Q: The target is a Dabb family protein from Acidimicrobiia: MIHHVVMFRFRDGVTDDQVTGMHRAITAMPDAIDTIVEYRCGADLDLTDGTWDYALVGSFRTWDDYEVYRDHPVHQSILSDVISPLVAEKARVQFET

The starting nanobody, numbered sequentially along its chain, is: QVQLQESGGGLVQAGGSLRLSCTYSGQFFSLYSFGWFRQAPGKERETVATIAGIDLKTQYADAVKGRFTISRDNAKDTVYLEMNSLKPEDTAVYYCASLFLPRRGGEYDNWGQGTQVTVSS

Folding the sequences together gives this model.
């Protein structure tokens, strides 16, 4: 099982409504991309210092299935039209279990 | 709140043409699939044409192939239906509808109020 983990920090001036719209688009992705086995995401709880603003975890059976997701037109369009305008920084890690 | 508003309906003689417009007033227009549907009195609502979000793939009902063209303008957040060679059988209320993201088995869940098209002999 391949796990893809991403965290975001938002640009200055990003509103709660904009984050809600982004979250709606991200949570719809498993319905559009068949290779996603599990997909969890959400905004930071804002309960401790030093945390990032948003995270997602996606799980895939194989590296090839992750590459289908990575290159999928739905994923690419959400990245360019929804996520990229709001995000200042990304951090990523990918691990296998 | 997301809204769809149809316009361009009216009365036209058989063989004539009309252009329907559907304006979208929400976020992420390019990610939505859109469709035109119609319902004649006493009949079930039927699909006329669809255009997918993202890959822009179109589909048409057999009854309108070659006569109707669906298109979209992402700069104006508008979907169009060009209707040519109109027949009396095309008389119906025409509805615009949307579906977030192109997905299999997804039902169109946001609908306009409709615009009347009447084709006379």
């Amino acid at each position: 099982m391949i796990h893809h983990v991403v965290m975001f920090r938002f640009r200055d001036g990003v509103t709660d409504d904009q984050v809600t719209g982004m979250h709606r688009a991200i949570t719809a992705m498993p319905d559009a991309i068949d290779t996603i086995v599990e997909y969890r995401c959400g905004a930071d709880l804002d309960l401790t210092d030093g945390t990032w603003d948003y995270a997602l975890v996606g799980s895939f059976r194989t590296w090839d299935d992750y590459e289908v997701y990575r290159d999928h037109p739905v994923h690419q369009s959400i990245l360019s039209d929804v996520i990229s305008p709001l995000v200042a920084e990304k951090a990523r890690v990918q691990f296998e279990t | 709140q997301v809204q769809l508003q149809e316009s361009g309906g009216g009365l036209v003689q058989a063989g004539g043409s009309l252009r329907l417009s559907c304006t979208y007033s929400g976020q992420f227009f390019s990610l939505y699939s859109f469709g035109w549907f119609r319902q004649a009195p006493g009949k079930e609502r039927e699909t006329v044409a669809t255009i997918a979000g993202i890959d822009l793939k179109t589909q048409y009902a057999d009854a309108v192939k070659g006569r109707f063209t669906i298109s979209r303008d992402n700069a104006k957040d508008t979907v169009y239906l060009e209707m040519n060679s109109l027949k009396p059988e095309d008389t119906a209320v025409y509805y615009c509808a949307s579906l977030f993201l192109p997905r299999r088995g997804g039902e169109y869940d946001n609908w306009g109020q409709g615009t009347q098209v009447t084709v006379s002999s």

A: All structures and changes in binding here are computed predictions, unconfirmed by measurement.

Q: What happens with F28S in CDR1 and D55G in CDR2?

A: The pair is predicted to be very damaging, leaving no reliable binding geometry. The binder's Phe28 lies against the target's Gly21 and Val82, while its Asp55 has no lasting contact. Serine probably cannot cover that nonpolar patch, though either replacement could contribute.

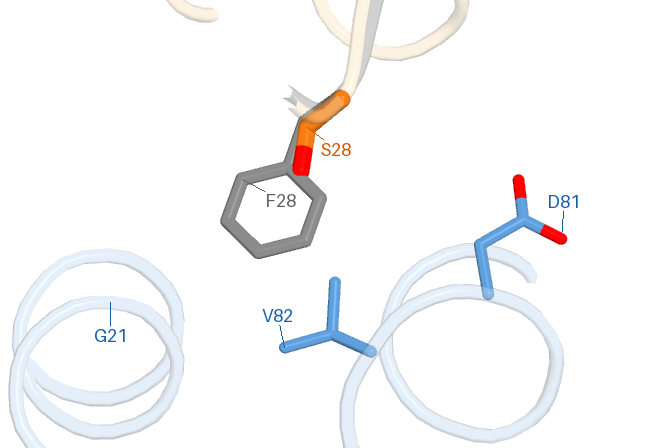
F28S near target Gly21, Asp81 and Val82, with the old side chain gray, the new one orange and the target's residues blue. Only one of the repeated predictions is pictured each time, with dashes for its possible hydrogen bonds; the text goes by what most predictions agree on, which may be fewer bonds.

Q: And S30T with F100L in CDR3?

A: This is a predicted gain and becomes the template. Thr30 only grazes target Asp81, which Ser30 hydrogen-bonds. Leu100 rests on target Arg24 and Ala28, where Phe100 meets Ala25 and Ala28. The binder's Leu101 also reaches target Ala32, and its Arg103 forms a salt bridge with Asp31, so CDR3 may sit better.

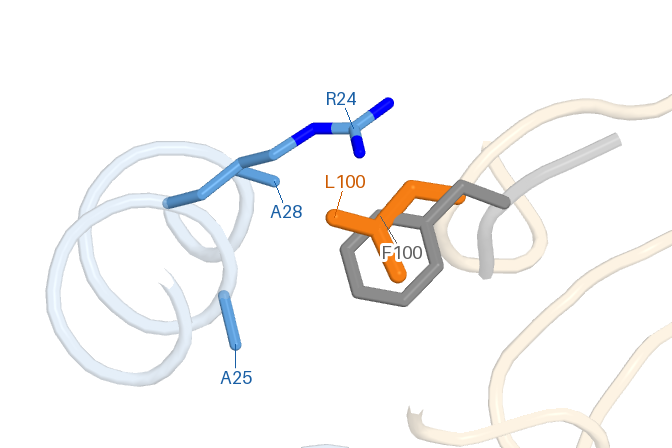
F100L beside target Arg24, Ala25 and Ala28.

Q: How do Y32F in CDR1, and L100V and R104K in CDR3, fare?

A: They are expected to hurt badly, and no dependable complex emerges. Phenylalanine lacks the hydroxyl of Tyr32, a hydrogen-bond partner of target Arg24. Valine shortens the side chain against Arg24 and Ala28, and lysine alters the salt bridge to target Asp34. Their effects cannot be separated.

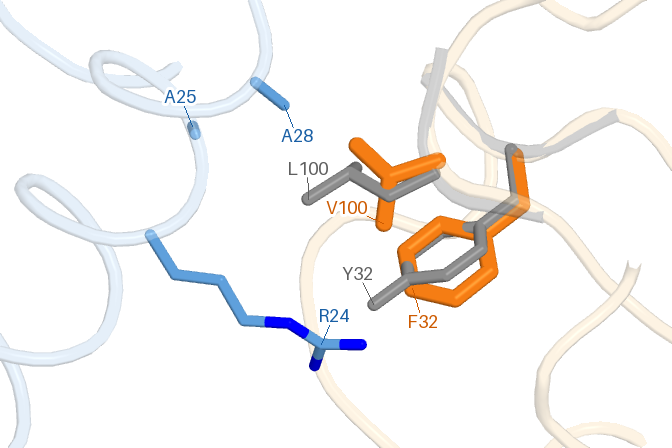
L100V and Y32F near target Arg24, Ala25 and Ala28.

Q: What about F28T with L100F?

A: A large loss is predicted, with the binder's placement uncertain. The starting design accommodates Phe100, so the likelier cause is trading the ring over target Gly21 and Val82 for a small, polar threonine.

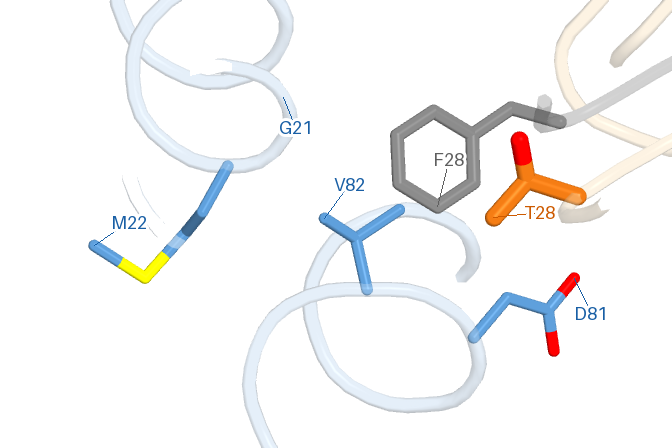
F28T near target Gly21, Met22, Asp81 and Val82.

Q: Next come Y32W and, in CDR2, I54E.

A: These are predicted to be very harmful, and the binder finds no convincing position. Tryptophan replaces the tyrosine bonded to target Arg24. Glutamate puts a charge where Ile54 touches target Pro73, Val74 and Ser77, a mostly nonpolar surface that probably suits it poorly.

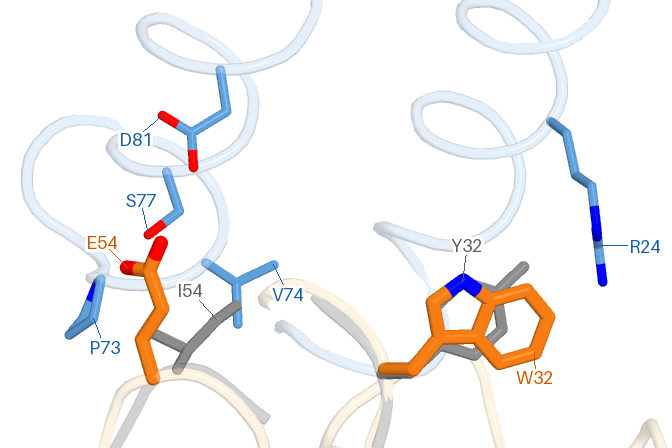
I54E and Y32W near target Arg24, Pro73, Val74, Ser77 and Asp81.

Q: What do Q27M in CDR1 and L101F in CDR3 do?

A: The variant is predicted to bind much more tightly and becomes the template. Met27 settles against target Asp17 and Gln18, whereas Gln27 just skims Asp17 and Gly21. Phe101 keeps leucine's contacts with target Ala28, Ala32, Val74 and Ile78 and adds Met29, plausibly filling this hydrophobic pocket better. The binder's Arg104 gains a hydrogen bond to the target's Pro30 backbone, although Arg103 loses its salt bridge.

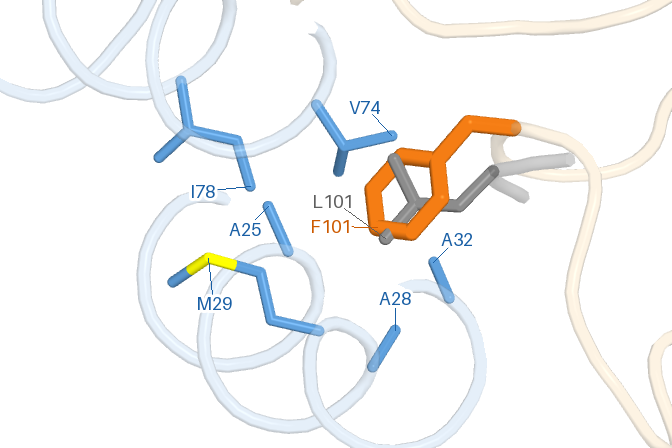
L101F among target Ala28, Met29, Ala32, Val74 and Ile78.

Q: And A52E in CDR2 with F101Y?

A: The result is a large predicted loss. Tyr101 hydrogen-bonds to the backbone of target Ala25 and Met29, but the binder's Arg104 loses its salt bridge to Asp31. Neither residue at 52 steadily touches the target, so any harm from glutamate would probably be indirect.

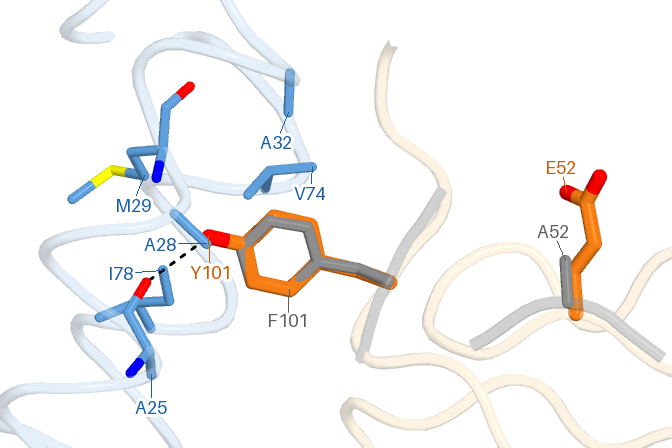
F101Y and A52E, with target Ala25, Ala28, Met29, Ala32, Val74 and Ile78.

Q: How about P102A and R104K, both in CDR3?

A: The variant is predicted to bind far more weakly. Arg104 forms salt bridges with target Asp31 and Asp34 and backbone hydrogen bonds with Pro30 and Asp31; Lys104 holds none of these. Pro102 only brushes target Ala32, but may brace the loop. With both replaced, the binder's Phe101 also loses Met29 and Ala32.

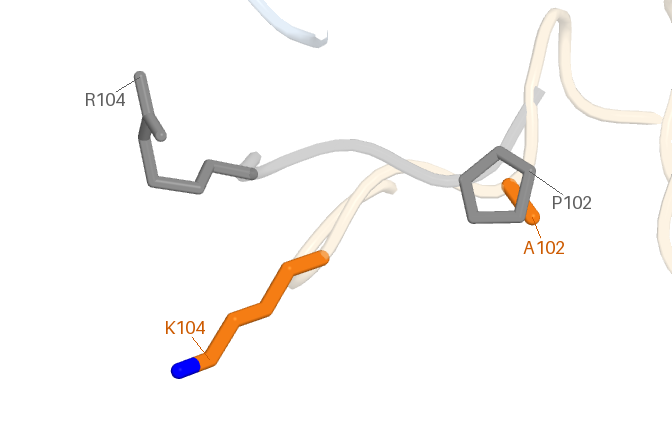
R104K and P102A, with no target residue close enough to be drawn.

Q: What follows from F28S, P102F and R103G?

A: They are expected to hurt greatly, and no trustworthy arrangement results. The ring over target Gly21 and Val82 goes, as does the Arg103 side chain along target Ala28, Asp31 and Ala32. Removing proline and adding glycine could also loosen CDR3.

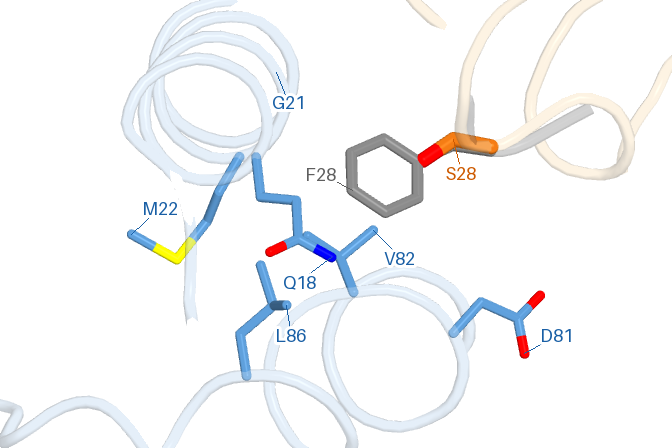
F28S near target Gly21, Met22, Val82 and Leu86.

Q: What if T30S and F101L restore two starting residues?

A: That is predicted to be very damaging. Serine and threonine both hydrogen-bond to target Asp81 here, and leucine touches the same residues as phenylalanine. However, the binder's Arg104 loses its backbone hydrogen bonds with Pro30 and Asp31, and Arg103 leaves Ala28. The larger ring may help seat the loop.

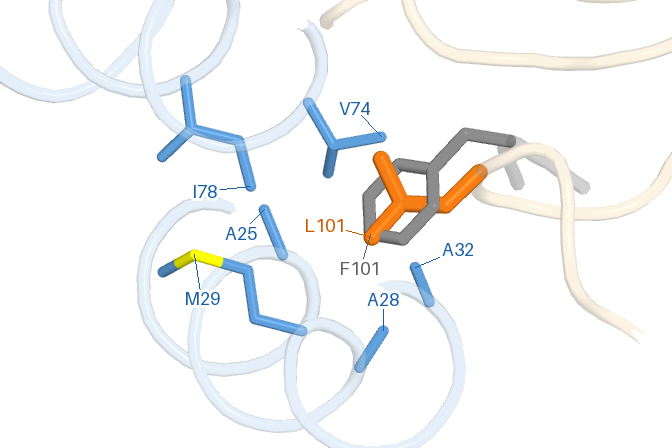
F101L among target Ala28, Met29, Ala32, Val74 and Ile78.

Q: And M27K with R104K?

A: A large loss is predicted, without a credible complex. Lysine replaces both the methionine against target Asp17 and Gln18 and the arginine bridging Asp31 and Asp34. Positive charge near these aspartates appears insufficient by itself.

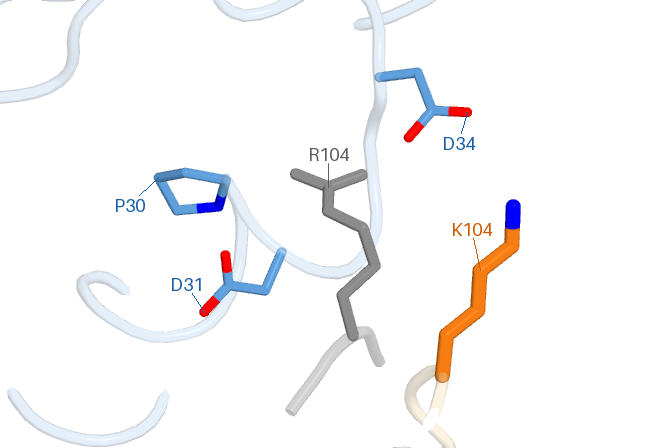
R104K near target Pro30, Asp31 and Asp34.

Q: How do F28I, L31K and L100I turn out?

A: They are predicted to be very harmful, leaving the binding mode unresolved. In CDR1, Leu31 lies against target Ser77, Ile78 and Val82, where burying a charge is probably costly. The isoleucines also reshape the contacts with target Gly21, Val82 and Arg24.

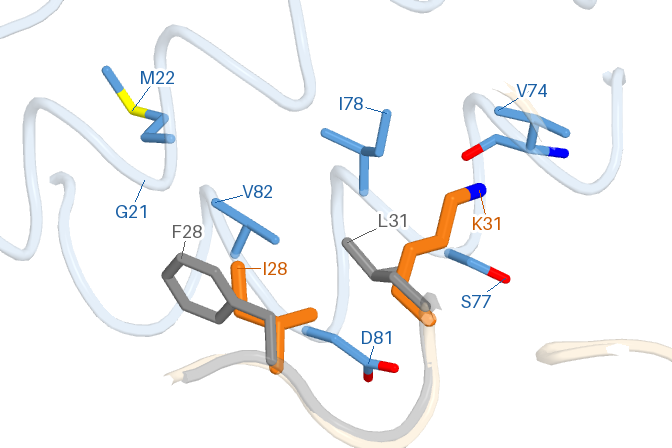
L31K and F28I near target Gly21, Ser77, Ile78 and Val82.

Q: What about M27Q with R104K?

A: This variant is predicted to bind more weakly. Gln27 makes only glancing contact where methionine rests on target Asp17 and Gln18. Lys104 keeps the main-chain hydrogen bond with target Asp31 but neither salt bridge, perhaps because one amino group cannot span partners as arginine's broad guanidinium does.

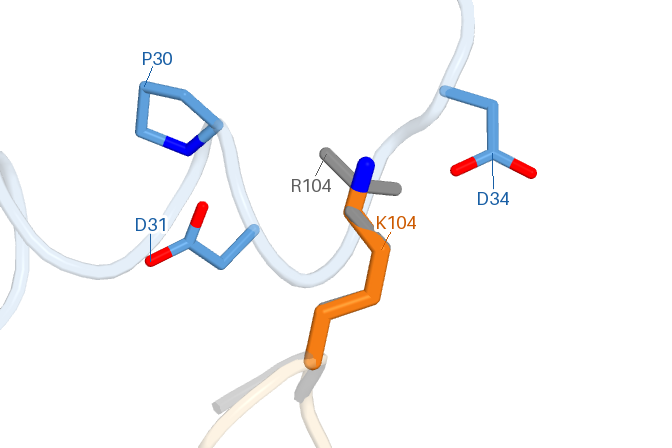
R104K beside target Pro30, Asp31 and Asp34.

Q: And L31I with R104W?

A: The pair is expected to hurt considerably. Ile31 keeps target Ser77 and Val82 but loses Ile78. Uncharged Trp104 retains only the main-chain bond with target Asp31, so the missing salt bridges are a likely cost.

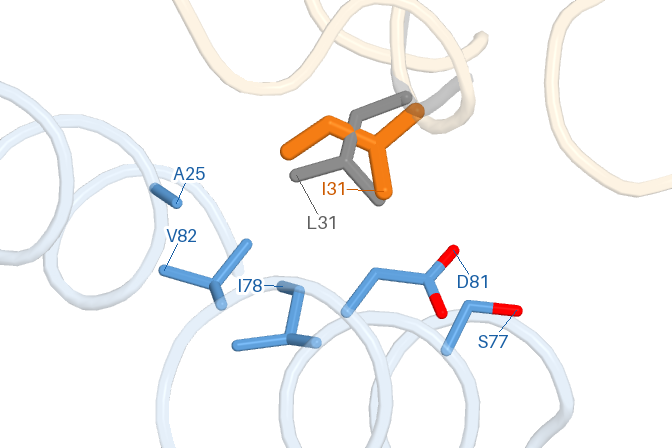
L31I near target Ser77, Ile78, Asp81 and Val82.

Q: What do L100M and P102V bring?

A: They bring a predicted loss. Met100 adds target Ala25 to leucine's contact with Arg24, and Val102 grazes target Ala32 as proline does. The contacts do not explain the result.

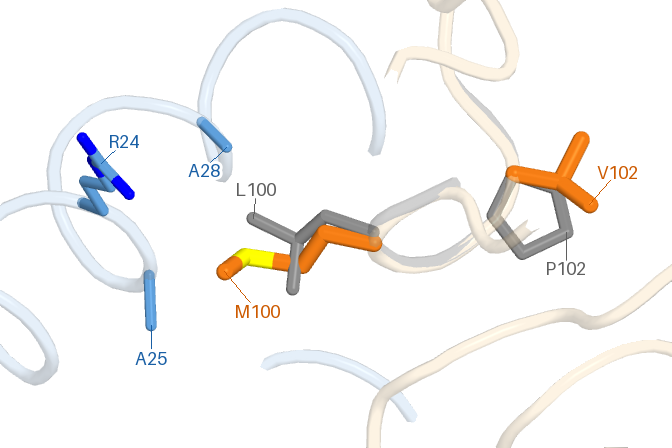
L100M and P102V, with target Arg24, Ala25 and Ala28.

Q: How do L31I, G53A in CDR2, and F101Y fare?

A: The combination is predicted to be advantageous and becomes the template. Tyr101 keeps phenylalanine's contacts, adds target Ala25, and hydrogen-bonds to the Ala25 and Met29 backbone. Ile31 again gives up target Ile78, and position 53 has no steady contact either way. The earlier losses involving F101Y and L31I may therefore reflect A52E and R104W, unless Ala53 compensates here.

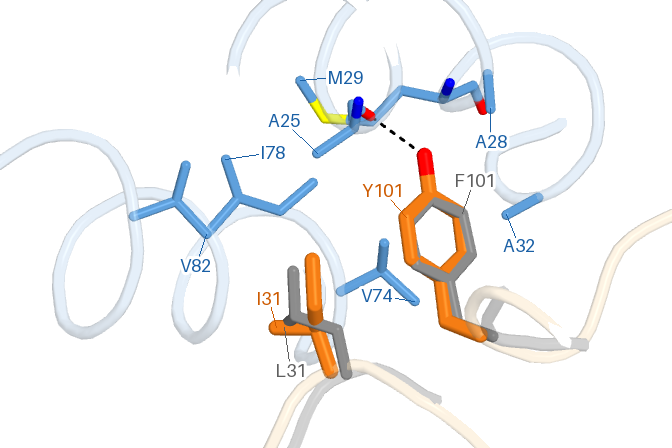
F101Y and L31I among target Ala25, Ala28, Met29, Ala32, Val74, Ile78 and Val82.

Q: What happens with F28T and R103S?

A: They are predicted to be very damaging, with no well-defined complex. Small polar side chains probably leave gaps where Phe28 covers target Gly21 and Val82 and Arg103 runs along Ala28, Asp31 and Ala32.

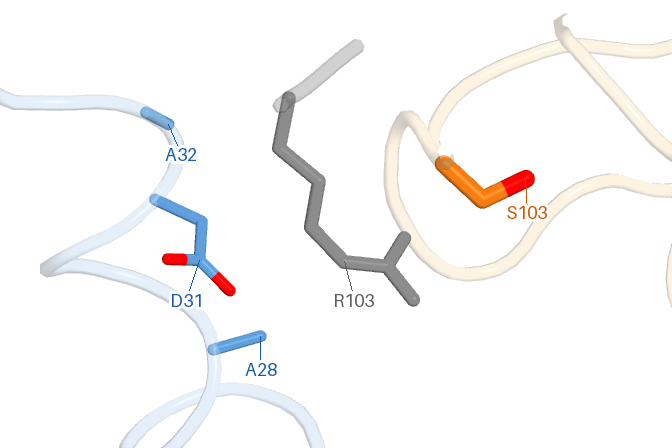
R103S near target Ala28, Asp31 and Ala32.

Q: Which design is best overall?

A: The one carrying Q27M, S30T, L31I, G53A, F100L and L101Y is predicted to bind much more tightly than the start, with a confidently modelled interface: QVQLQESGGGLVQAGGSLRLSCTYSGMFFTIYSFGWFRQAPGKERETVATIAAIDLKTQYADAVKGRFTISRDNAKDTVYLEMNSLKPEDTAVYYCASLLYPRRGGEYDNWGQGTQVTVSS

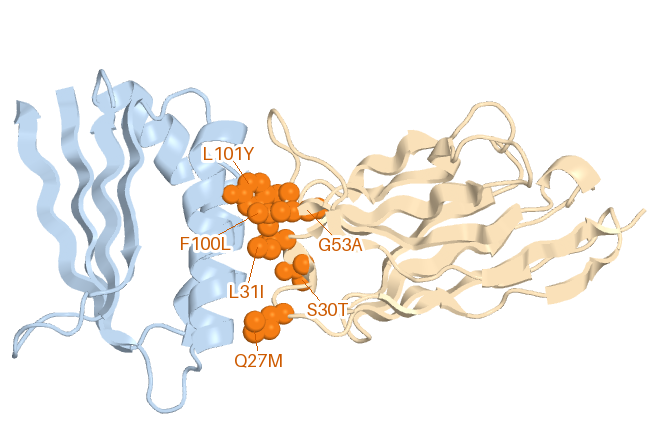
The final complex, with the target pale blue, the binder pale orange and the side chains that differ from the start as orange spheres.

Q: What does this target want from a binder?

A: The predictions favor nonpolar coverage of its helices, with polar anchors alongside, although no replacement is tested alone. At binder position 101, they favor an aromatic ring between target Ala28, Met29, Val74 and Ile78, with tyrosine adding backbone hydrogen bonds. They favor Phe28 over target Gly21 and Val82, and Arg104 against Asp31 and Asp34; every trial replacing either is a predicted loss.

Supporting these on the binder are Met27, a hydroxyl at 30 for target Asp81, leucine or isoleucine at 31, Ile54, Leu100, Pro102 and Arg103. The predictions disfavor variants that shrink Phe28 or Arg103, put charges at 27, 31, 52 or 54, replace Tyr32, or substitute lysine for Arg104.